# Mutating a minibinder against a viral histone-like protein

The target was a viral histone-like protein, or possibly one domain of it. The binding site was a helical stretch with exposed hydrophobic side chains, flanked by a loop on one side and strand residues on the other.

Target sequence: MSKEDIVKQLKEDCSCQNINITKSDLGKIHDAFIKIIKDELDREGEIRLHGIGTFSTAISREKQCRNPQSGEIMTVPKKTRVKFKVSKTLLTVLNEKEKAVVS

Starting binder, 76 residues: SFYIRFYAAIIRILLQQPSPEASARSLLNIYKNALKNAKSKREKRIYKNQVKAVEALAKGDKRKARRYLEKADRLA

Folding the sequences together gives this model.
Amino acid sequence: MSKEDIVKQLKEDCSCQNINITKSDLGKIHDAFIKIIKDELDREGEIRLHGIGTFSTAISREKQCRNPQSGEIMTVPKKTRVKFKVSKTLLTVLNEKEKAVVS
Amino acid sequence: SFYIRFYAAIIRILLQQPSPEASARSLLNIYKNALKNAKSKREKRIYKNQVKAVEALAKGDKRKARRYLEKADRLA
């Protein structure tokens, strides 16, 4: 699903709610949304998206590996990892009784 | 803090439009709802200034909108 597809869906949903913004501006708004998520993760190590869940950063530990060419032990540097913890709200929606009961 | 920054970014985008009045008017309720649901006096003050910026944009007054946006940004 591309950015263009997301922006098209945003335009349709906005129109249904009587929010009249061009696709061009919705593209910029989408980019701002993504940028703020990235910046918050970089700055605070965590972002909570209400209704979705919490993204957080963690550092993979430095570890040692054998260099296959030299046979010497080498240190693999720390890496930033991202974790996600789903919100209860999202799980409730996904598990909600959406089945139509025809009785 | 996330929505404060996101809503500020939307105002900046509207300020770049030649005629932002209709877009601003259609977004006003989203900003008013953020103000209504604000949990702290600080958040309420920030959102109040963002609402005023969007109201000014709805009237085509970009100078006033920038002043209120700057107020909101300083409080954030």
């Amino acid at each position: 699903m591309s950015k263009e597809d997301i922006v098209k869906q945003l335009k349709e949903d906005c129109s249904c709610q009587n929010i009249n913004i061009t696709k061009s501006d919705l593209g910029k708004i989408h980019d701002a949304f993504i940028k703020i998520i990235k910046d918050e993760l970089d700055r605070e190590g965590e972002i909570r998206l209400h209704g979705i869940g919490t993204f957080s950063t963690a550092i993979s530990r430095e570890k040692q590996c054998r260099n296959p060419q030299s046979g010497e032990i080498m240190t693999v540097p720390k890496k930033t990892r991202v974790k996600f913890k789903v919100s209860k709200t999202l799980l409730t929606v996904l598990n909600e009784k959406e089945k139509a009961v025809v009785s | 803090s996330f929505y404060i920054r996101f809503y500020a970014a939307i105002i900046r985008i509207l300020l770049q439009q030649p005629s932002p009045e209709a877009s601003a008017r259609s977004l006003l309720n989203i900003y008013k709802n953020a103000l209504k649901n604000a949990k702290s006096k600080r958040e309420k003050r920030i959102y109040k200034n963002q609402v005023k910026a969007v109201e000014a944009l709805a009237k085509g007054d970009k100078r006033k909108a920038r002043r209120y946006l700057e107020k909101a940004d300083r409080l954030a």

The binder's first helix lay along target residues D25, K28, I29, A32, F33, I36, I37 and E40 and reached I47 and L49 in the strands. Binder R5 formed a salt bridge with target E40, close to the like-charged target R43. The second helix met the target loop, N18 to I21.

All structures and effects here were computed by modelling the complexes and comparing their interfaces, and nothing was measured. Every mutation is in the binder, and each mutant was built on the running best, initially the starting design.

## The second helix and its surroundings

The first mutant combined P18K, A22P and L27F. Binder P18 and A22 had no lasting target contact, while L27 rested against target I19 and I21. This combination was flagged as probably looser than the running best. F27 touched target I21 and I29 but not I19, and K18 and P22 stayed clear. Proline lacks the backbone NH that helices use for hydrogen bonding, so it may have disturbed the second helix, though no single mutation could be blamed.

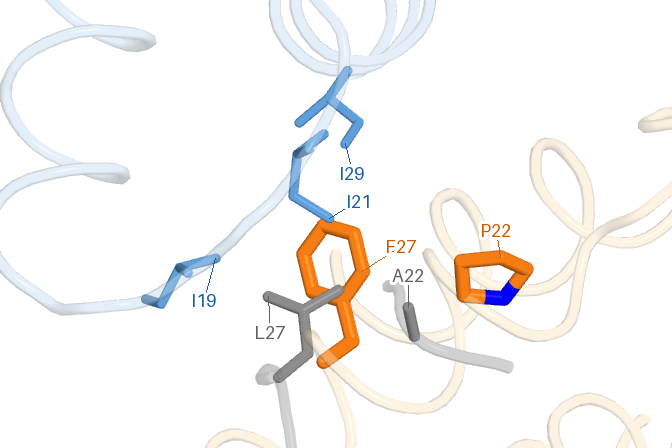
L27F and A22P near target I19, I21 and I29, with old side chains in gray, new ones in orange and target residues in blue. Each close-up shows one of several predicted models, with close polar atoms joined by dashes; the description keeps to bonds found in a majority of the models.

Next came P18K alone, replacing a loop proline that sat off the interface. Set against the running best, this variant was predicted to bind about the same. K18 found no partner either, and binder I13 lost its contact with target D25. The lysine looked harmless, which pointed to A22P, L27F or the combination as the earlier problem. It was not kept at this stage.

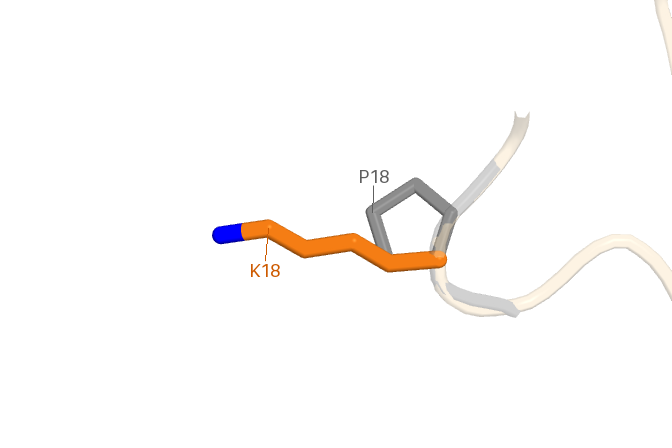
P18K, with no target residue close enough to be drawn.

Another mutant paired A22P and L27F with K71E in the fourth helix. Of the old residues, only L27 held the target, through I19 and I21. With these mutations, the binder likely ranked below the running best. F27 kept only target I21, P22 grazed target N20, and E71 touched nothing. Binder S26 gained a hydrogen bond to the backbone of target N18. Both mutants carrying A22P with L27F had lost the I19 contact at position 27, suggesting that the helix sat differently against the loop.

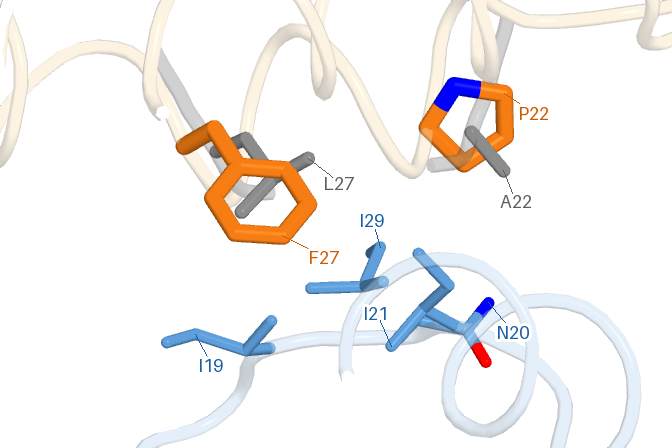
L27F and A22P beside target I19, N20, I21 and I29.

Y31F removed the hydroxyl from a second-helix tyrosine that had no persistent target contact. In the model, this variant engaged the target less strongly than the running best did. F31 was also off the interface, so the contacts did not explain the loss. The hydroxyl may have helped support the binder's own fold.

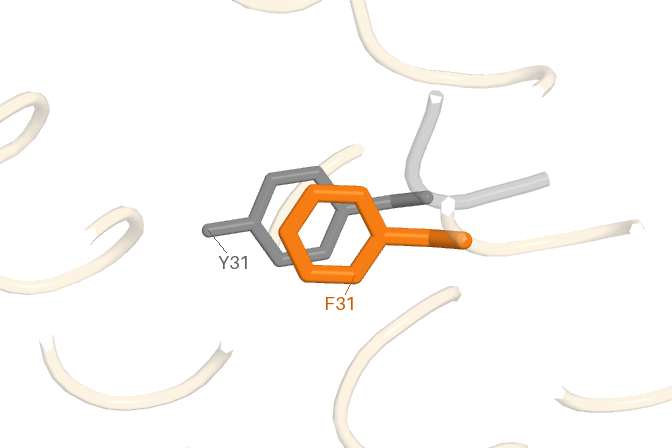
Y31F, with no target residue near enough to show.

## The first helix and the hydrophobic patch

F2M changed a ring that lay against target F33, I36, I37, I47 and L49. When methionine went into this position, predicted affinity held roughly level. M2 lost I37 but reached the rest of the patch. A long, flexible, nonpolar chain could apparently cover much the same surface as the ring. With no gain, the running best kept F2.

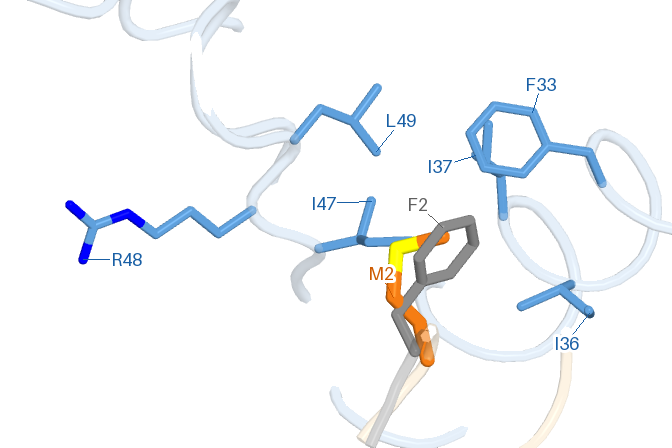
F2M among target F33, I36, I37, I47, R48 and L49.

One turn along, F6K replaced the ring that sat against target I29, F33 and I36. Predicted binding for this mutant was greatly diminished. The model could no longer place the binder reliably, so there were no new contacts to read. Lysine probably gave up broad nonpolar contact while bringing a charge onto a surface with nothing to neutralize it.

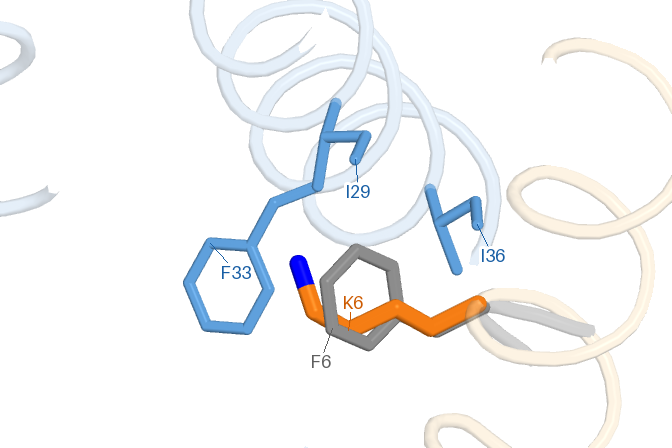
F6K laid onto the earlier design's pose, next to target I29, F33 and I36.

S1T, F6Y and L27F went in together. Binder S1 had only brushed target E40, F6 covered target I29, F33 and I36, and L27 met target I19 and I21. The trio came out as probably far looser than the running best, with no dependable docking arrangement. A tyrosine hydroxyl could be costly to bury in that nonpolar patch, but F6Y was not tested alone.

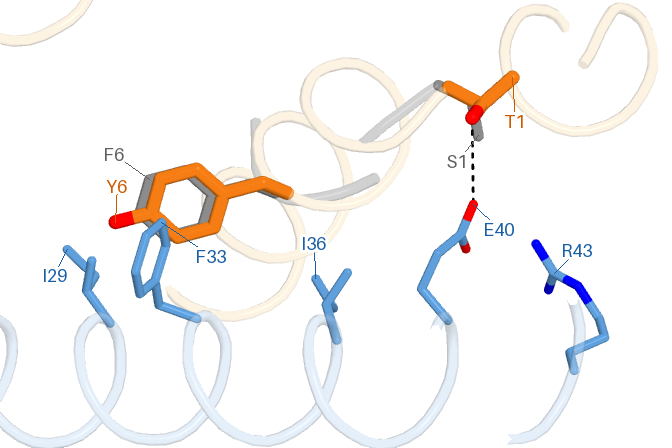
F6Y and S1T with target I29, F33, I36, E40 and R43.

A9R put a long, charged side chain where a small alanine had lightly touched target A32. Compared with the running best, this variant was expected to bind much more weakly. Its position on the target became uncertain. Alanine facing alanine suggests that the helices passed close together here, leaving little room for arginine, and the nearby target K35 may have added repulsion. A light contact can mark a tight space.

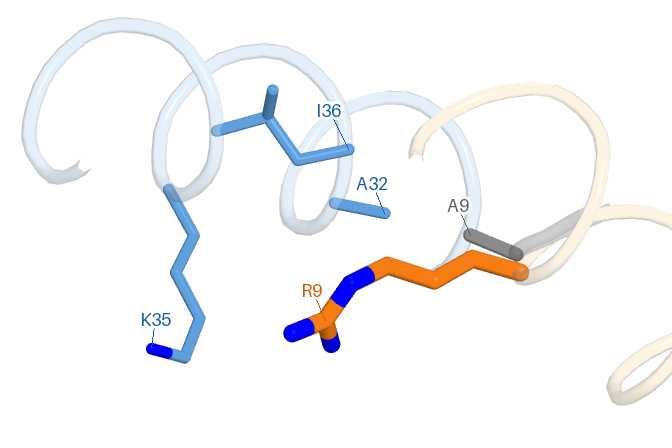
A9R facing target A32, K35 and I36.

The next mutant carried S1Y, F2V and S23W. Binder S1 had skimmed target E40, F2 covered the patch running from target F33 to L49, and S23 hydrogen-bonded to the backbone of target N20. With this set, the binder likely ranked far below the running best, and no trustworthy complex emerged. Valine may have been too short to span what phenylalanine and methionine had reached, and tryptophan may have crowded the loop. Those effects could not be separated from each other or from S1Y.

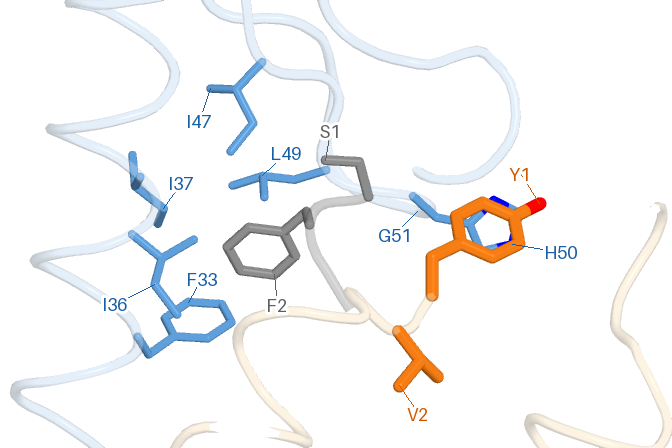
F2V and S1Y superimposed on the earlier design's pose, with target F33, I36, I37, I47, L49, H50 and G51.

F6L, I13L and S23N were chemically milder swaps. Binder F6 had contacted target I29, F33 and I36, I13 lay against target D25, K28 and I29, and S23 bonded to the target N20 backbone. This variant was modelled as engaging the target far less strongly than the running best did, without a settled binding mode. Leucine is smaller than phenylalanine and branches differently from isoleucine, so shape may have mattered as well as hydrophobicity. Again, no one mutation was isolated.

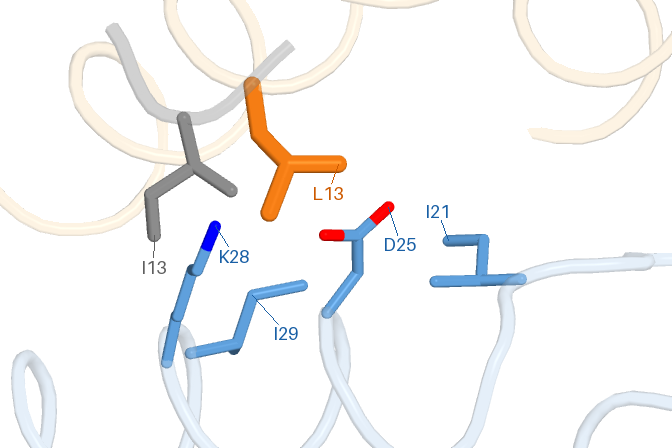
I13L near target I21, D25, K28 and I29.

S1N, F6K and I10N altered the residue that grazed target E40 and both of the early first-helix residues resting on target I29. When these went into the binder, predicted affinity fell sharply. The model found no convincing placement. F6K had done this alone, so the result said little about the other mutations, although asparagine would be a poor chemical match for I29.

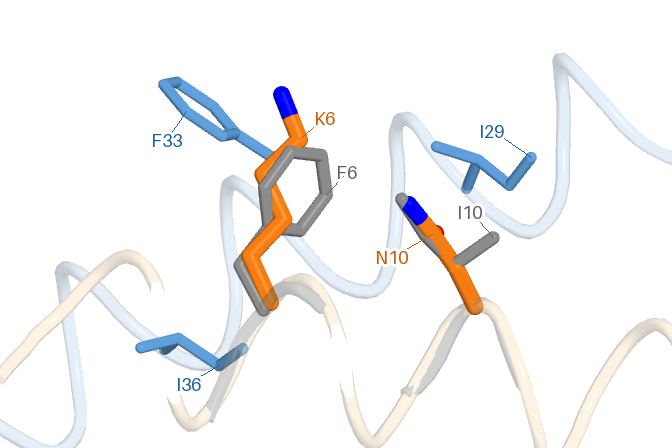
F6K and I10N overlaid on the earlier design's pose, beside target I29, F33 and I36.

## Positions away from the contact surface

L15M in the first helix, P18K in the loop and N49L in the third helix all replaced binder residues with no stable target contact. For this mutant, computed target binding was enhanced. It became the running best, and all three mutations were carried forward.

None of the new side chains held the target either, so direct contacts did not explain the gain. P18K alone had been neutral, which suggested a role for L15M, N49L or the combination. Leucine favors helices more than asparagine does, so a better-supported fold was one possibility.

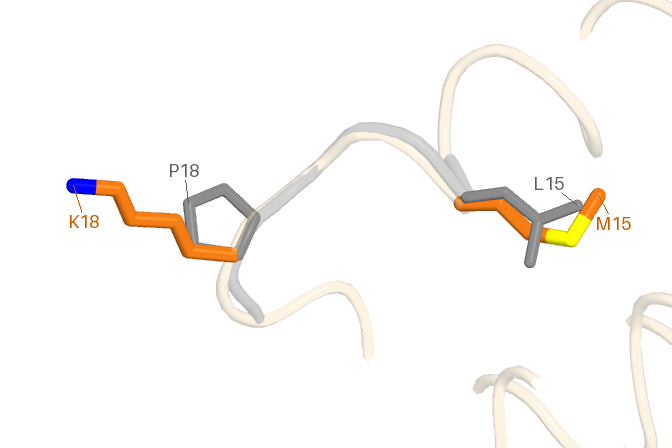
L15M and P18K, with no target residue within drawing distance.

## The polar edge and the surface around target I29

F2L, Q17M and S23A were tried on this new background. Binder F2 touched target F33, I36, I37 and I47, Q17 leaned on and hydrogen-bonded to target D25, and S23 bonded to the target N20 backbone. This set was flagged as probably much looser than the running best, and the model could not dock it with any certainty. Methionine and alanine cannot make the side-chain hydrogen bonds of glutamine and serine, while leucine may have covered less of the patch. Any of these could have contributed.

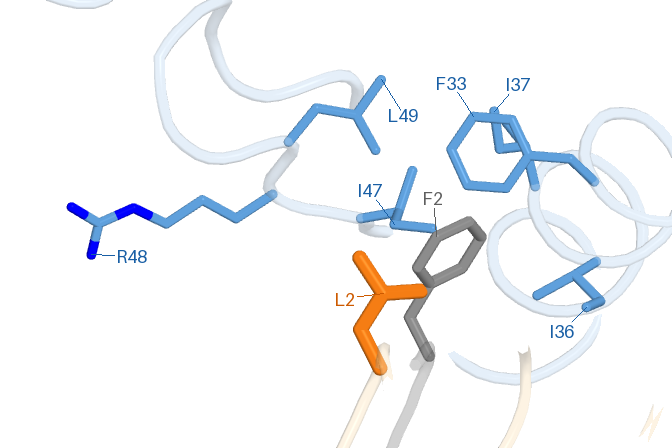
F2L against target F33, I36, I37, I47, R48 and L49.

Q17N, S23N and S26H kept all three positions polar. Binder Q17 had engaged target D25, S23 and S26 both bonded to the target N20 backbone, and S26 also nestled against target I19 and N20. Relative to the running best, this variant was predicted to bind more weakly.

N17 kept the hydrogen bond to D25 but lost the snug contact around it. N23 kept its bond and also touched target I21. H26 moved its hydrogen bond to the target N18 backbone and lay against N18 and I19. Retaining hydrogen bonds was not enough, perhaps because the original side chain lengths fitted better. S23N was at least compatible with a defined complex here, which cast more suspicion on the leucine swaps it had accompanied earlier.

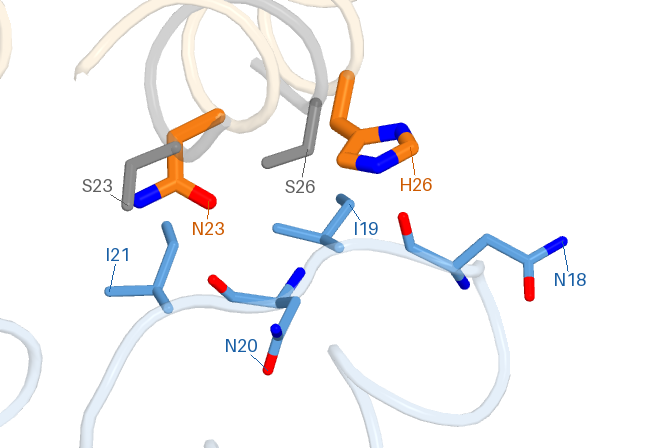
S26H and S23N along target N18, I19, N20 and I21.

I10F enlarged a binder residue that rested on target I29. With this mutation, the binder likely ranked well below the running best. No reliable bound arrangement remained. The side chain was still nonpolar, so the likeliest problem was a ring too bulky for the gap between the helices.

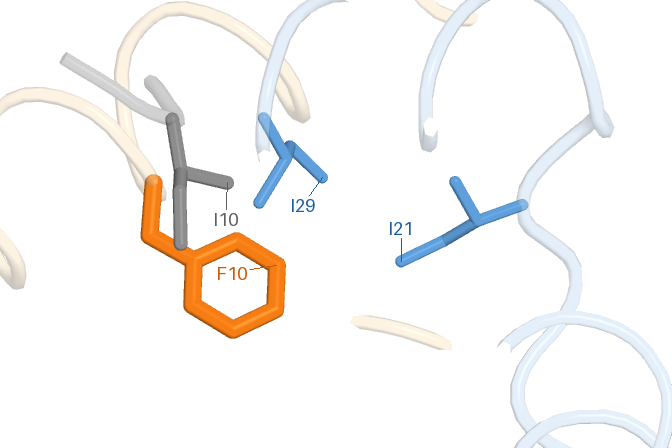
I10F near target I21 and I29.

I13R replaced an isoleucine that lay against target K28 and I29. The variant was computed to engage the target much less strongly than the running best did, and its placement was unresolved. Target D25 offered a possible salt bridge nearby, but arginine probably sacrificed the close nonpolar fit and brought a positive charge up to K28.

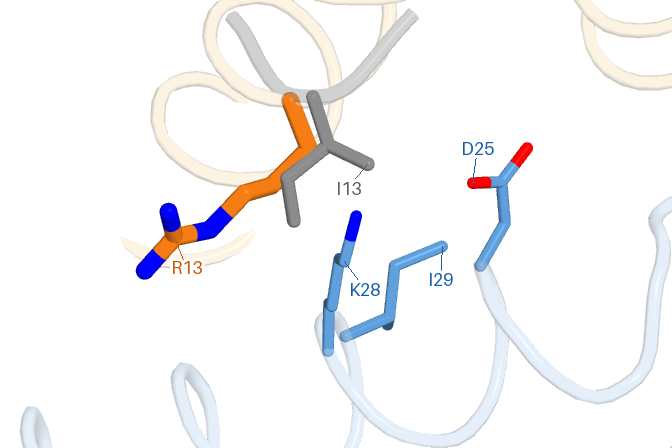
I13R beside target D25, K28 and I29.

L27F was then tried alone, at the position where leucine met target I19 and I21. When it went into the binder, predicted affinity rose, and this mutant became the running best. F27 kept both contacts, and the larger ring plausibly covered those isoleucines more fully. Binder Q17 lost its close contact with target D25 but kept the hydrogen bond.

Every earlier mutant containing L27F had also carried A22P or F6Y, which may have masked its benefit. The background had changed too, so that explanation remained an inference.

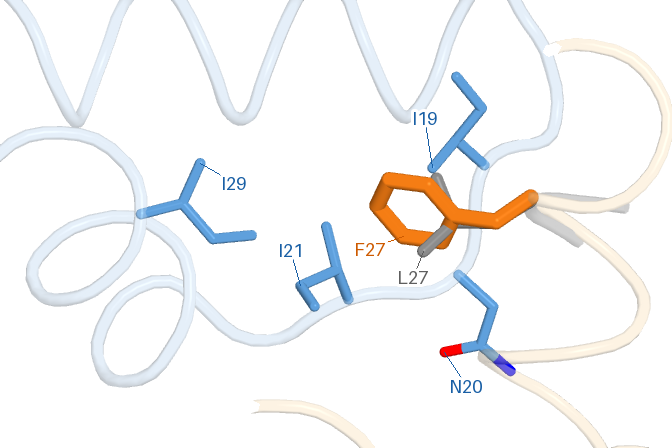
L27F with target I19, N20, I21 and I29.

## What this target wants from a binder

The best design overall carried L15M, P18K, L27F and N49L. It was predicted to bind far better than the starting design, with a confidently modelled interface.

Final binder: SFYIRFYAAIIRILMQQKSPEASARSFLNIYKNALKNAKSKREKRIYKLQVKAVEALAKGDKRKARRYLEKADRLA

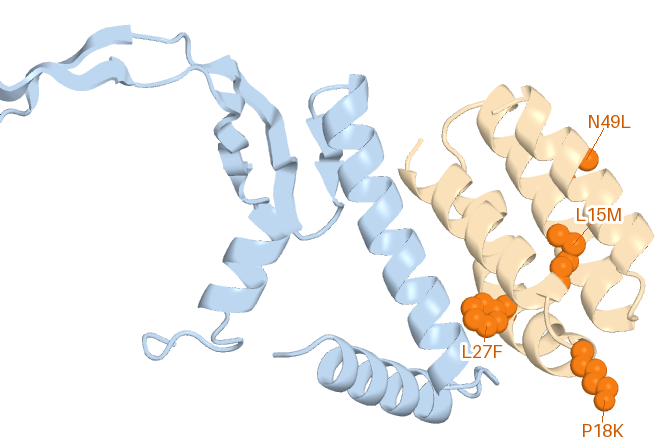
The whole final complex, with the target in pale blue, the binder in pale orange and side chains that differ from the start as orange spheres.

The predictions favored a closely fitted hydrophobic face on the binder's first helix. That meant phenylalanine or methionine at position 2 for the patch around target F33, I36 and I47, and phenylalanine at 6 against target I29, F33 and I36. It also meant a small alanine at 9 opposite target A32, and isoleucines at 10 and 13 against target I29. On the second helix, phenylalanine at 27 suited target I19 and I21 in the final background.

Around that core, the favored design kept binder Q17 bonded to target D25, and the small serines at 23 and 26 bonded to the target N20 backbone, although these were only mutated in combinations. Binder R5 kept its salt bridge to target E40 and was never varied.

The predictions argued against positive charges at binder positions 6, 9 and 13, a ring at 10 and removal of the Y31 hydroxyl, and less certainly against proline at 22. They also favored checking positions off the interface, since mutations there moved predicted binding in both directions.